# Designing a nanobody against a Curtissbacteria four helix bundle protein

Target, a four helix bundle protein from Candidatus Curtissbacteria: MIYDVTDLDVYNRALKALNLVYRLEKQIPNSHYRLAIQLTSAAEGIPAHIAEGFAKRRSIKEWRRYLDIAMGSSDETITQARAINVLSDHFVKIDKNLCNQVTSEYKIISKQLNKLKNNWVDYYKKI

Starting nanobody, numbered sequentially along the chain: QVQLVESGGGLVQPGRSLRLSCAASGYPIEFVRTAWYRQAPGKQRELVASISFLGDTNYADSVKGRFTISRDNGKNTVYLQMNSLKPEDTAVYYCNVGRNRYWGQGTQVTVSS

Co-folded model of the target and the binder:
């Protein structure tokens, strides 16, 4: 069985979701640049971890390990978006609706990653 | 080796129903976007319906309320239920998986009195 990582719905969703993350990043004040870096680093790591794990998918243990790492990055992205939502009480430039969009999107990505991990069949197992 | 086998097409009268099936082998469809496209003679291929990994559906405006896409992961099969068929639905219908990577051979749907 052979297909490309770009076939996976969650991989494409994680790439598309970066658009929301970059829009939110632009709204974070320079005084909180560390939050901006943490947000973008976590979100960018998700498709990277999926791609690396997929390349190693001959080992189902390695594939699942990288999916766990990607889920951790997705949950971190959610937490950073929540912190930025709190920050929006102090900075009017930060759009709370965009914070909520990021949170909602990455909750979906976390669900997809978990379902992919749990439902993936070991296609390289030999009889 | 990936194979998509489409079935369920045919000649029907306006107002009738058809159910298309696309059985996939060698490629698990659960984790990917799966779609039905159609191409009428002399026209470009157009998206009819798609279904995502989590089951979110999207429909062309011309088929909303009449067509339903669904998936059976246990049978590795995607379906298109087509109700209230119109002559303008006449086309070759194609199953697509993997974002234009794999296509079925197509099945003809002809709606004519």
């Amino acid at each position: 069985m052979i297909y490309d990582v770009t076939d996976l719905d969650v991989y494409n969703r994680a790439l598309k979701a970066l658009n929301l993350v970059y829009r939110l990043e632009k709204q974070i004040p320079n005084s909180h640049y560390r939050l901006a870096i943490q947000l973008t680093s976590a979100a960018e790591g998700i498709p990277a971890h999926i791609a690396e794990g997929f390349a190693k998918r001959r080992s189902i243990k390695e594939w699942r390990r990288y999916l766990d790492i990607a889920m951790g990055s997705s949950d971190e992205t959610i937490t950073q978006a929540r912190a930025i939502n709190v920050l929006s009480d102090h900075f009017v430039k930060i759009d709370k609706n965009l914070c909520n969009q990021v949170t909602s999107e990455y909750k979906i990505i976390s669900k997809q990653l978990n379902k992919l991990k749990n439902n993936w069949v070991d296609y390289y197992k030999k009889i | 080796q990936v194979q998509l086998v489409e079935s369920g097409g045919g000649l029907v009268q306006p107002g009738r129903s058809l159910r298309l099936s696309c059985a996939a082998s060698g490629y698990p469809i659960e984790f990917v976007r799966t779609a039905w496209y159609r191409q009428a003679p002399g026209k470009q291929r157009e998206l009819v319906a798609s279904i995502s990994f989590l089951g979110d559906t999207n429909y062309a405006d011309s088929v909303k309320g009449r067509f339903t896409i669904s998936r059976d992961n246990g049978k590795n099969t995607v379906y298109l239920q087509m109700n209230s068929l119109k002559p303008e639905d006449t086309a070759v219908y194609y199953c697509n998986v993997g974002r234009n990577r794999y296509w079925g051979q197509g099945t003809q749907v002809t709606v004519s009195s």

All structures and outcomes here come from computer prediction, and none is an experimental measurement.

## The CDR loops facing target Asp7, Asn12 and Gln112

What happens with Val32Phe in CDR1 and Gly98Ala in CDR3? In the starting nanobody, our first reference, Val32 rests against target Asp7 and Gly98 only grazes it.

Prediction: The pair is expected to hurt and is dropped. No reliable complex emerges. Two larger side chains may crowd Asp7, but this design cannot separate their effects.

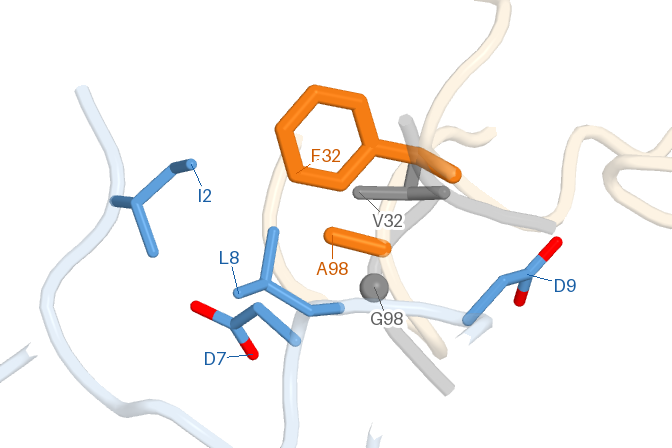
Val32Phe and Gly98Ala near target Asp7, Leu8 and Asp9, with old side chains gray, new ones orange and target residues blue. Each close-up shows one of several predicted models, with close polar atoms joined by dashes; some don't hold up in repeat predictions, and the text doesn't count them.

How does the nanobody respond to Leu54Gln in CDR2 with Arg99Lys in CDR3? Leu54 lies against target Gln112, and Arg99 against target Asn12.

Prediction: This design underperforms in silico, so the reference stays. Its placement is uncertain. Lysine preserves the charge while glutamine makes a nonpolar contact polar, and either could be responsible.

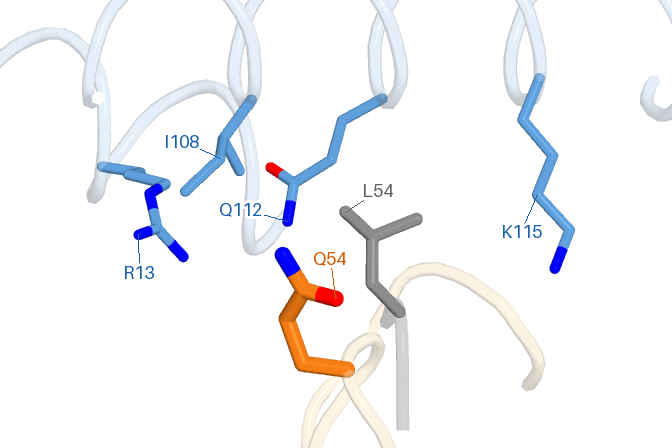
Leu54Gln near target Arg13, Ile108, Gln112 and Lys115.

What about Arg33His in CDR1 with Arg99Asn? Arg33 just brushes target Asp9, while Arg99 leans on target Asn12.

Prediction: The pair is predicted to be beneficial and becomes the reference. His33 still brushes Asp9, Asn99 lightly meets target Thr6 and Asn12, and binder Phe31 gains contact with target Ile2. Removing long, positive side chains may let the loops settle closer, though neither mutation can be credited alone.

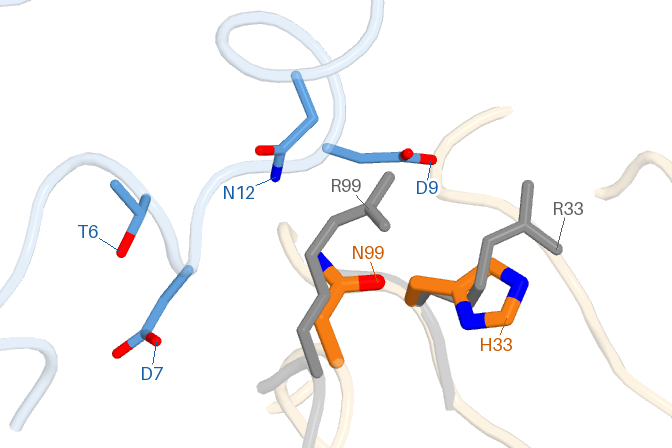
Arg99Asn and Arg33His near target Thr6, Asp7, Asp9 and Asn12.

## CDR1 and its neighbors at the target's N-terminal region

What follows from Tyr27Lys and Glu30Gln in CDR1, plus Arg101Asn in CDR3? Tyr27 contacts target Ile2 and Asp7, hydrogen bonding to the latter. Glu30 hydrogen bonds to target Asn119, and Arg101 forms salt bridges with target Asp4 and Asp7.

Prediction: A large predicted loss leaves the reference unchanged. The nanobody has no dependable position. Asparagine cannot form those salt bridges and lysine lacks a ring, so several supports probably go at once.

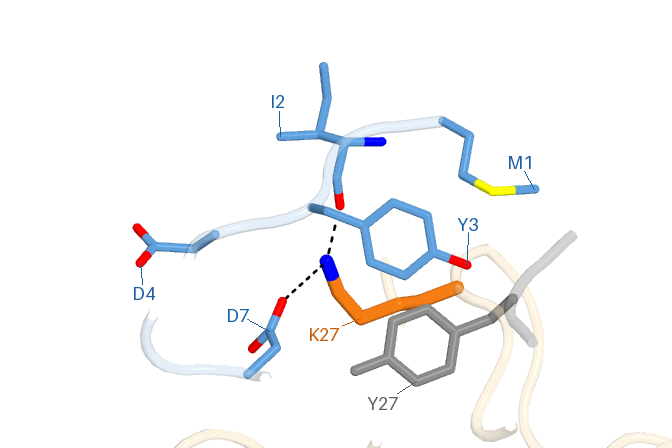
Tyr27Lys near target Met1, Ile2, Asp4 and Asp7.

How does Tyr27Phe fare alone? The tyrosine sits against target Ile2 and Asp7 and gives Asp7 a hydrogen bond.

Prediction: It is expected to hurt badly and is set aside. No trustworthy pose remains. Phenylalanine lacks only the hydroxyl, which suggests that the hydrogen bond to Asp7 is an anchor the ring alone cannot replace.

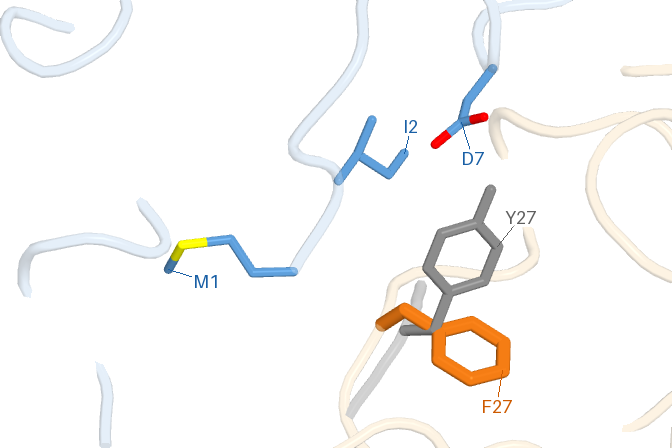
Tyr27Phe, laid onto the reference pose, near target Met1, Ile2 and Asp7.

What do Phe31Ile, Val32Ile and Gly98Glu do together? Phe31 nestles among target Ile2, Leu116, Asn119 and Trp120, with a backbone hydrogen bond to target Asp9. Val32 contacts target Asp7, and Gly98 skims it.

Prediction: The combination is predicted to be strongly deleterious, and the reference holds. The complex is poorly defined. Glu98 would bring negative charge close to Asp7, though the reshaped CDR1 side chains could matter as much.

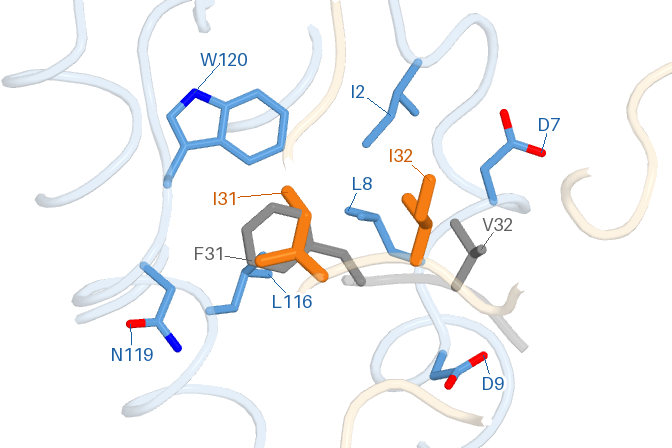
Phe31Ile and Val32Ile near target Ile2, Asp7, Leu116 and Trp120.

What comes of Gly26Ile and Phe31Leu in CDR1 with Phe53Tyr in CDR2? Gly26 shares a backbone hydrogen bond with target Met1, and Phe31 occupies the patch by target Leu116 and Trp120. Phe53 lies against target Asp9, Gln112, Lys115 and Leu116, and hydrogen bonds to Asp9 through backbone.

Prediction: These mutations are predicted to be harmful and are discarded. No convincing pose shows which is at fault. Isoleucine could restrict the loop's backbone, and the tyrosine hydroxyl may lack room.

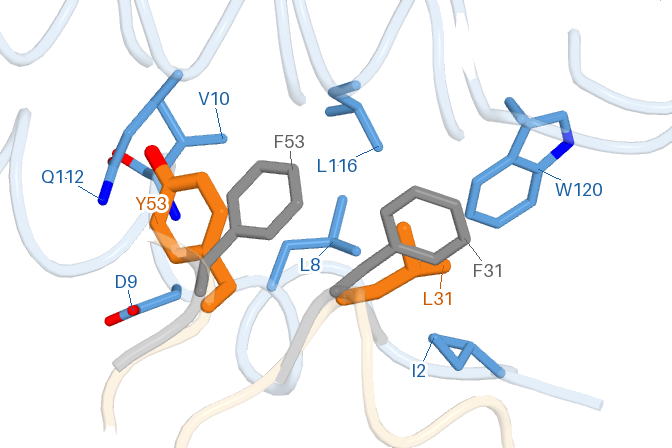
Phe31Leu and Phe53Tyr, laid onto the reference pose, near target Asp9, Gln112, Leu116 and Trp120.

What does Phe31Leu do by itself? The ring it replaces touches target Ile2, Leu116, Asn119 and Trp120.

Prediction: The design underperforms by a wide margin in silico, so Phe31 stays in the reference. The binding arrangement becomes uncertain. Leucine is also hydrophobic, so shape is the likelier issue: it may fill this patch less well than a flat ring.

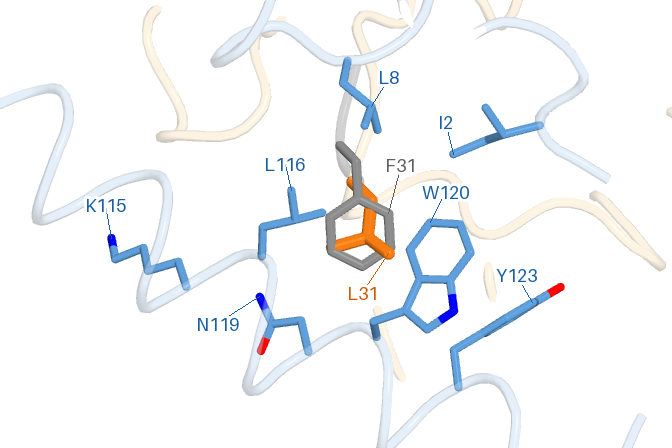
Phe31Leu near target Ile2, Leu116, Asn119 and Trp120.

## The CDR2 edge and the residues around target Asp7

What is the effect of Leu54His? In the reference, this CDR2 leucine rests on target Lys111 and Gln112.

Prediction: The mutation is expected to hurt greatly and is not kept. The model cannot place the nanobody reliably. Leucine probably suits the hydrocarbon stretches of these target side chains better than a polar ring does, which also fits the earlier design containing Gln54.

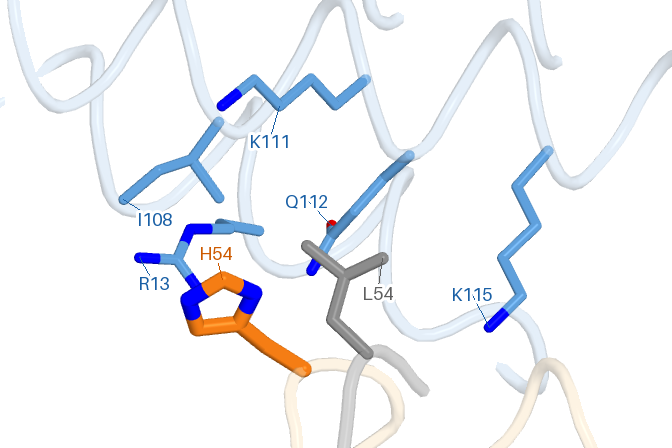
Leu54His near target Ile108, Lys111, Gln112 and Lys115.

How do Val32Leu, Thr34Met and Asn99His fare? Val32 meets target Asp7, Thr34 in CDR1 has no consistent target contact, and Asn99 grazes target Thr6 and Asn12.

Prediction: The result is a large predicted loss, and the reference stands. No pose is well supported. All three side chains grow, so crowding at the interface or within the nanobody is plausible.

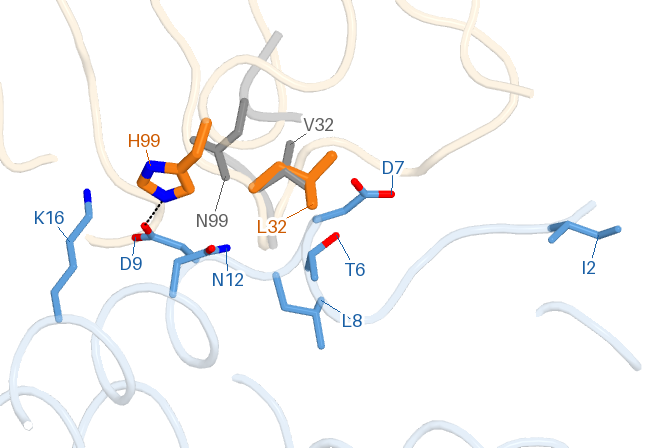
Val32Leu and Asn99His near target Thr6, Asp7, Asp9 and Asn12.

And if Val32Leu comes with Gly98Ser and Asn99Asp? Val32 and, more faintly, Gly98 touch target Asp7, while Asn99 skims target Thr6 and Asn12.

Prediction: This set is predicted to be very harmful and is dropped. It yields no credible complex. Leu32 is shared with the previous design and is a suspect, but Asp99 also adds negative charge near an acidic stretch of the target.

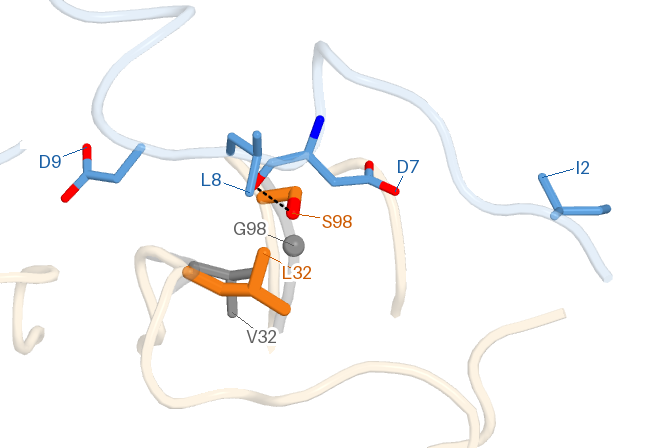
Val32Leu and Gly98Ser near target Ile2, Asp7, Leu8 and Asp9.

What happens with Tyr27His, Val32Ile and Arg101Glu? All three original residues contact target Asp7, Tyr27 with a hydrogen bond and Arg101 with a salt bridge. Tyr27 also touches target Ile2, and Arg101 pairs with target Asp4.

Prediction: The trio is predicted to be severely deleterious, leaving the reference in place. The pose is unresolved. Reversing the charge at 101 would turn attraction into repulsion, and histidine may be too short to replace the tyrosine's bond.

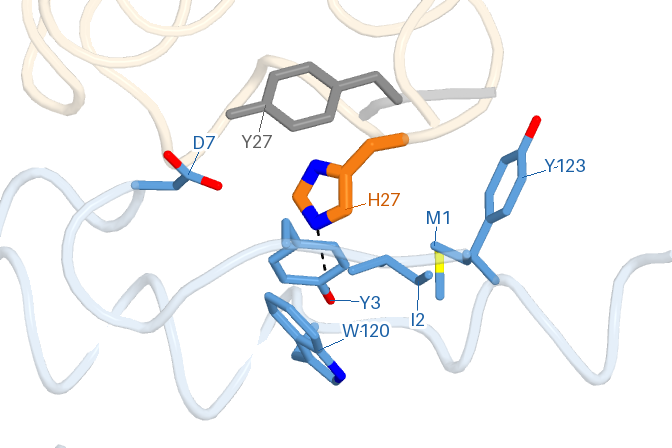
Tyr27His near target Ile2, Tyr3, Asp7 and Tyr123.

What does Gly98Ala do on its own? The CDR3 glycine makes only glancing contact with target Asp7.

Prediction: It outperforms the reference in silico and takes its place. Ala98 now sits against Asp7, so its methyl group probably fills a small gap and may steady the loop. This points to Val32Phe as the trouble in the first design, although positions 33 and 99 have changed since.

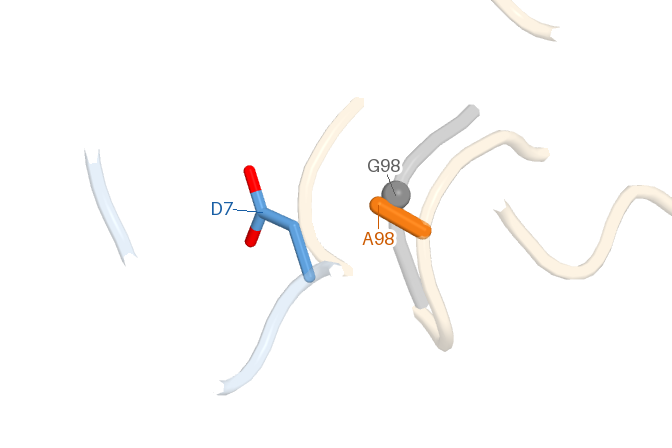
Gly98Ala beside target Asp7.

## The loops by target Asp9 and the C-terminal helix

How does Glu30Leu affect the interface? This CDR1 glutamate hydrogen bonds to target Asn119.

Prediction: It is expected to hurt substantially, so the reference keeps Glu30. Leu30 only brushes Asn119. A hydrocarbon side chain cannot accept the hydrogen bond and apparently offers little packing in exchange.

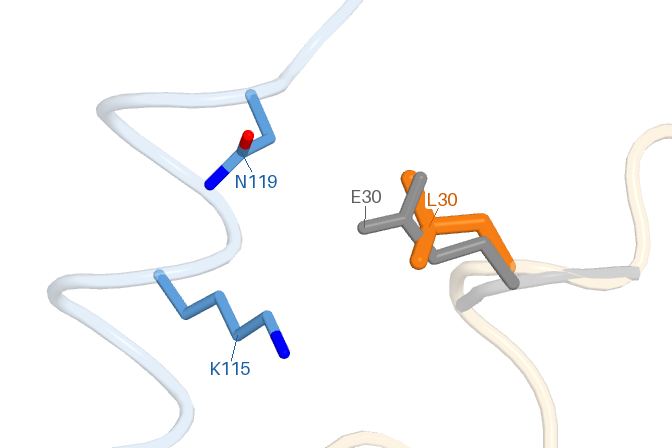
Glu30Leu near target Lys115 and Asn119.

What about Ser52Gly in CDR2? The serine is in slight contact with target Asp9.

Prediction: A predicted gain makes this the new reference. Gly52 remains in slight contact with Asp9, and binder Asp56 now approaches that same residue despite their like charges. The contacts do not explain the gain, though glycine may let CDR2 bend more comfortably.

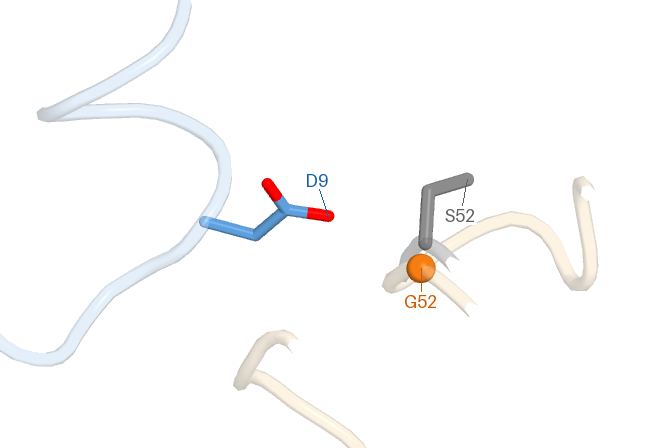
Ser52Gly beside target Asp9.

What results from Gly26Ser and Phe31Pro, together with Tyr102Phe in CDR3? Gly26 and Phe31 make backbone hydrogen bonds to target Met1 and Asp9, respectively. Phe31 also contacts target Ile2, Leu116, Asn119 and Trp120, while Tyr102 grazes target Asp7.

Prediction: The combination is predicted to be helpful and becomes the reference. Pro31 keeps the backbone bond to Asp9 and lies against target Tyr3 and Tyr123. Ser26 brushes target Ile2 and Ile127, and Phe102 has no lasting contact.

Binder Tyr27 and Pro28 both gain contact with target Tyr3, Pro28 adding a backbone hydrogen bond. Tyr27 stops packing against target Asp7, Pro28 leaves target Met1, and binder Glu30 loses its bond to target Asn119. Proline may support a new fit around the target's tyrosines, whereas leucine perhaps only weakened the old one, but none of these mutations is isolated.

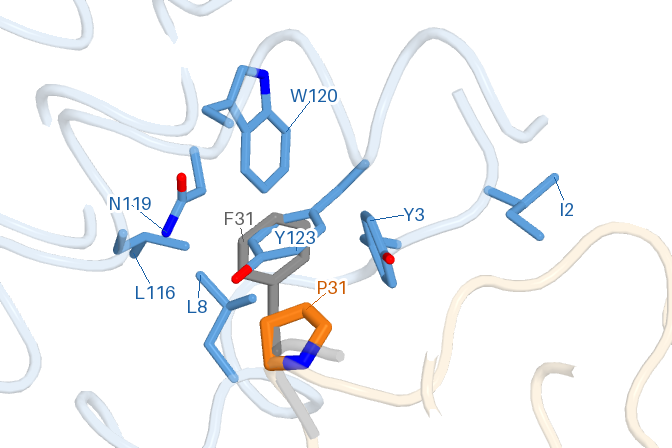
Phe31Pro near target Tyr3, Leu116, Trp120 and Tyr123.

How does Glu30Leu fare in this setting? Glu30 now forms a salt bridge with target Lys115 and rests against target Tyr123.

Prediction: A large predicted loss leaves the reference as it is. No reliable pose is found. Leucine cannot pair with lysine, and both tests suggest that this position needs a polar partner for the target helix.

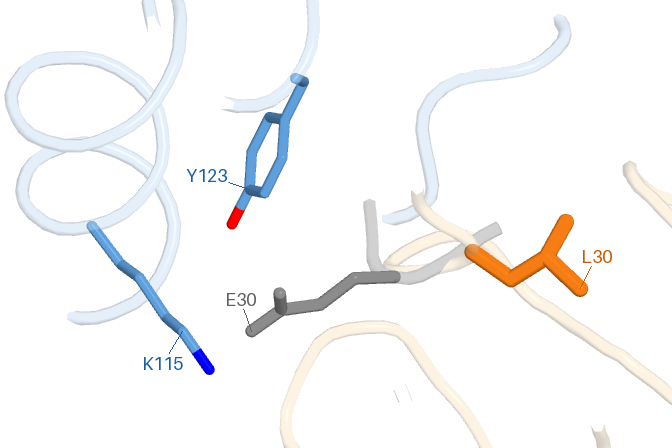
Glu30Leu, laid onto the reference pose, near target Lys115 and Tyr123.

## What this target wants from a binder

The best design overall: QVQLVESGGGLVQPGRSLRLSCAASSYPIEPVHTAWYRQAPGKQRELVASIGFLGDTNYADSVKGRFTISRDNGKNTVYLQMNSLKPEDTAVYYCNVANNRFWGQGTQVTVSS

It carries Gly26Ser, Phe31Pro, Arg33His, Ser52Gly, Gly98Ala, Arg99Asn and Tyr102Phe. It far outperforms the starting nanobody in silico, with a confidently predicted interface.

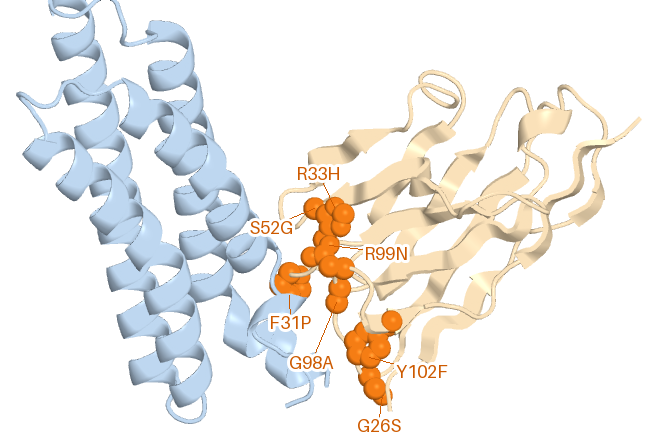
The whole final complex, with the target pale blue, the binder pale orange and side chains that differ from the start as orange spheres.

The predictions favor a binder built around target Asp7. Binder Tyr27 offers it a hydroxyl, Arg101 pairs positive charge with it and target Asp4, and compact Val32 and Ala98 sit against it. Along the target's C-terminal helix, they favor acidic Glu30 by Lys115, aromatic Phe53 across Gln112 to Tyr123, and nonpolar Leu54 on Gln112.

Binder Pro28 and Pro31 fit against target Tyr3 and Tyr123, and backbone hydrogen bonds link binder positions 31 and 53 to target Asp9. Glycine is favored at binder position 52, and nearby Asp56 forms a salt bridge with target Arg13.

Single mutations argue against Phe27, Leu30, Leu31 and His54 in the binder. With less certainty, since these changes came in combinations, the predictions also disfavor enlarging Val32, removing the positive charge at 101, or adding acidic side chains at 98 or 99.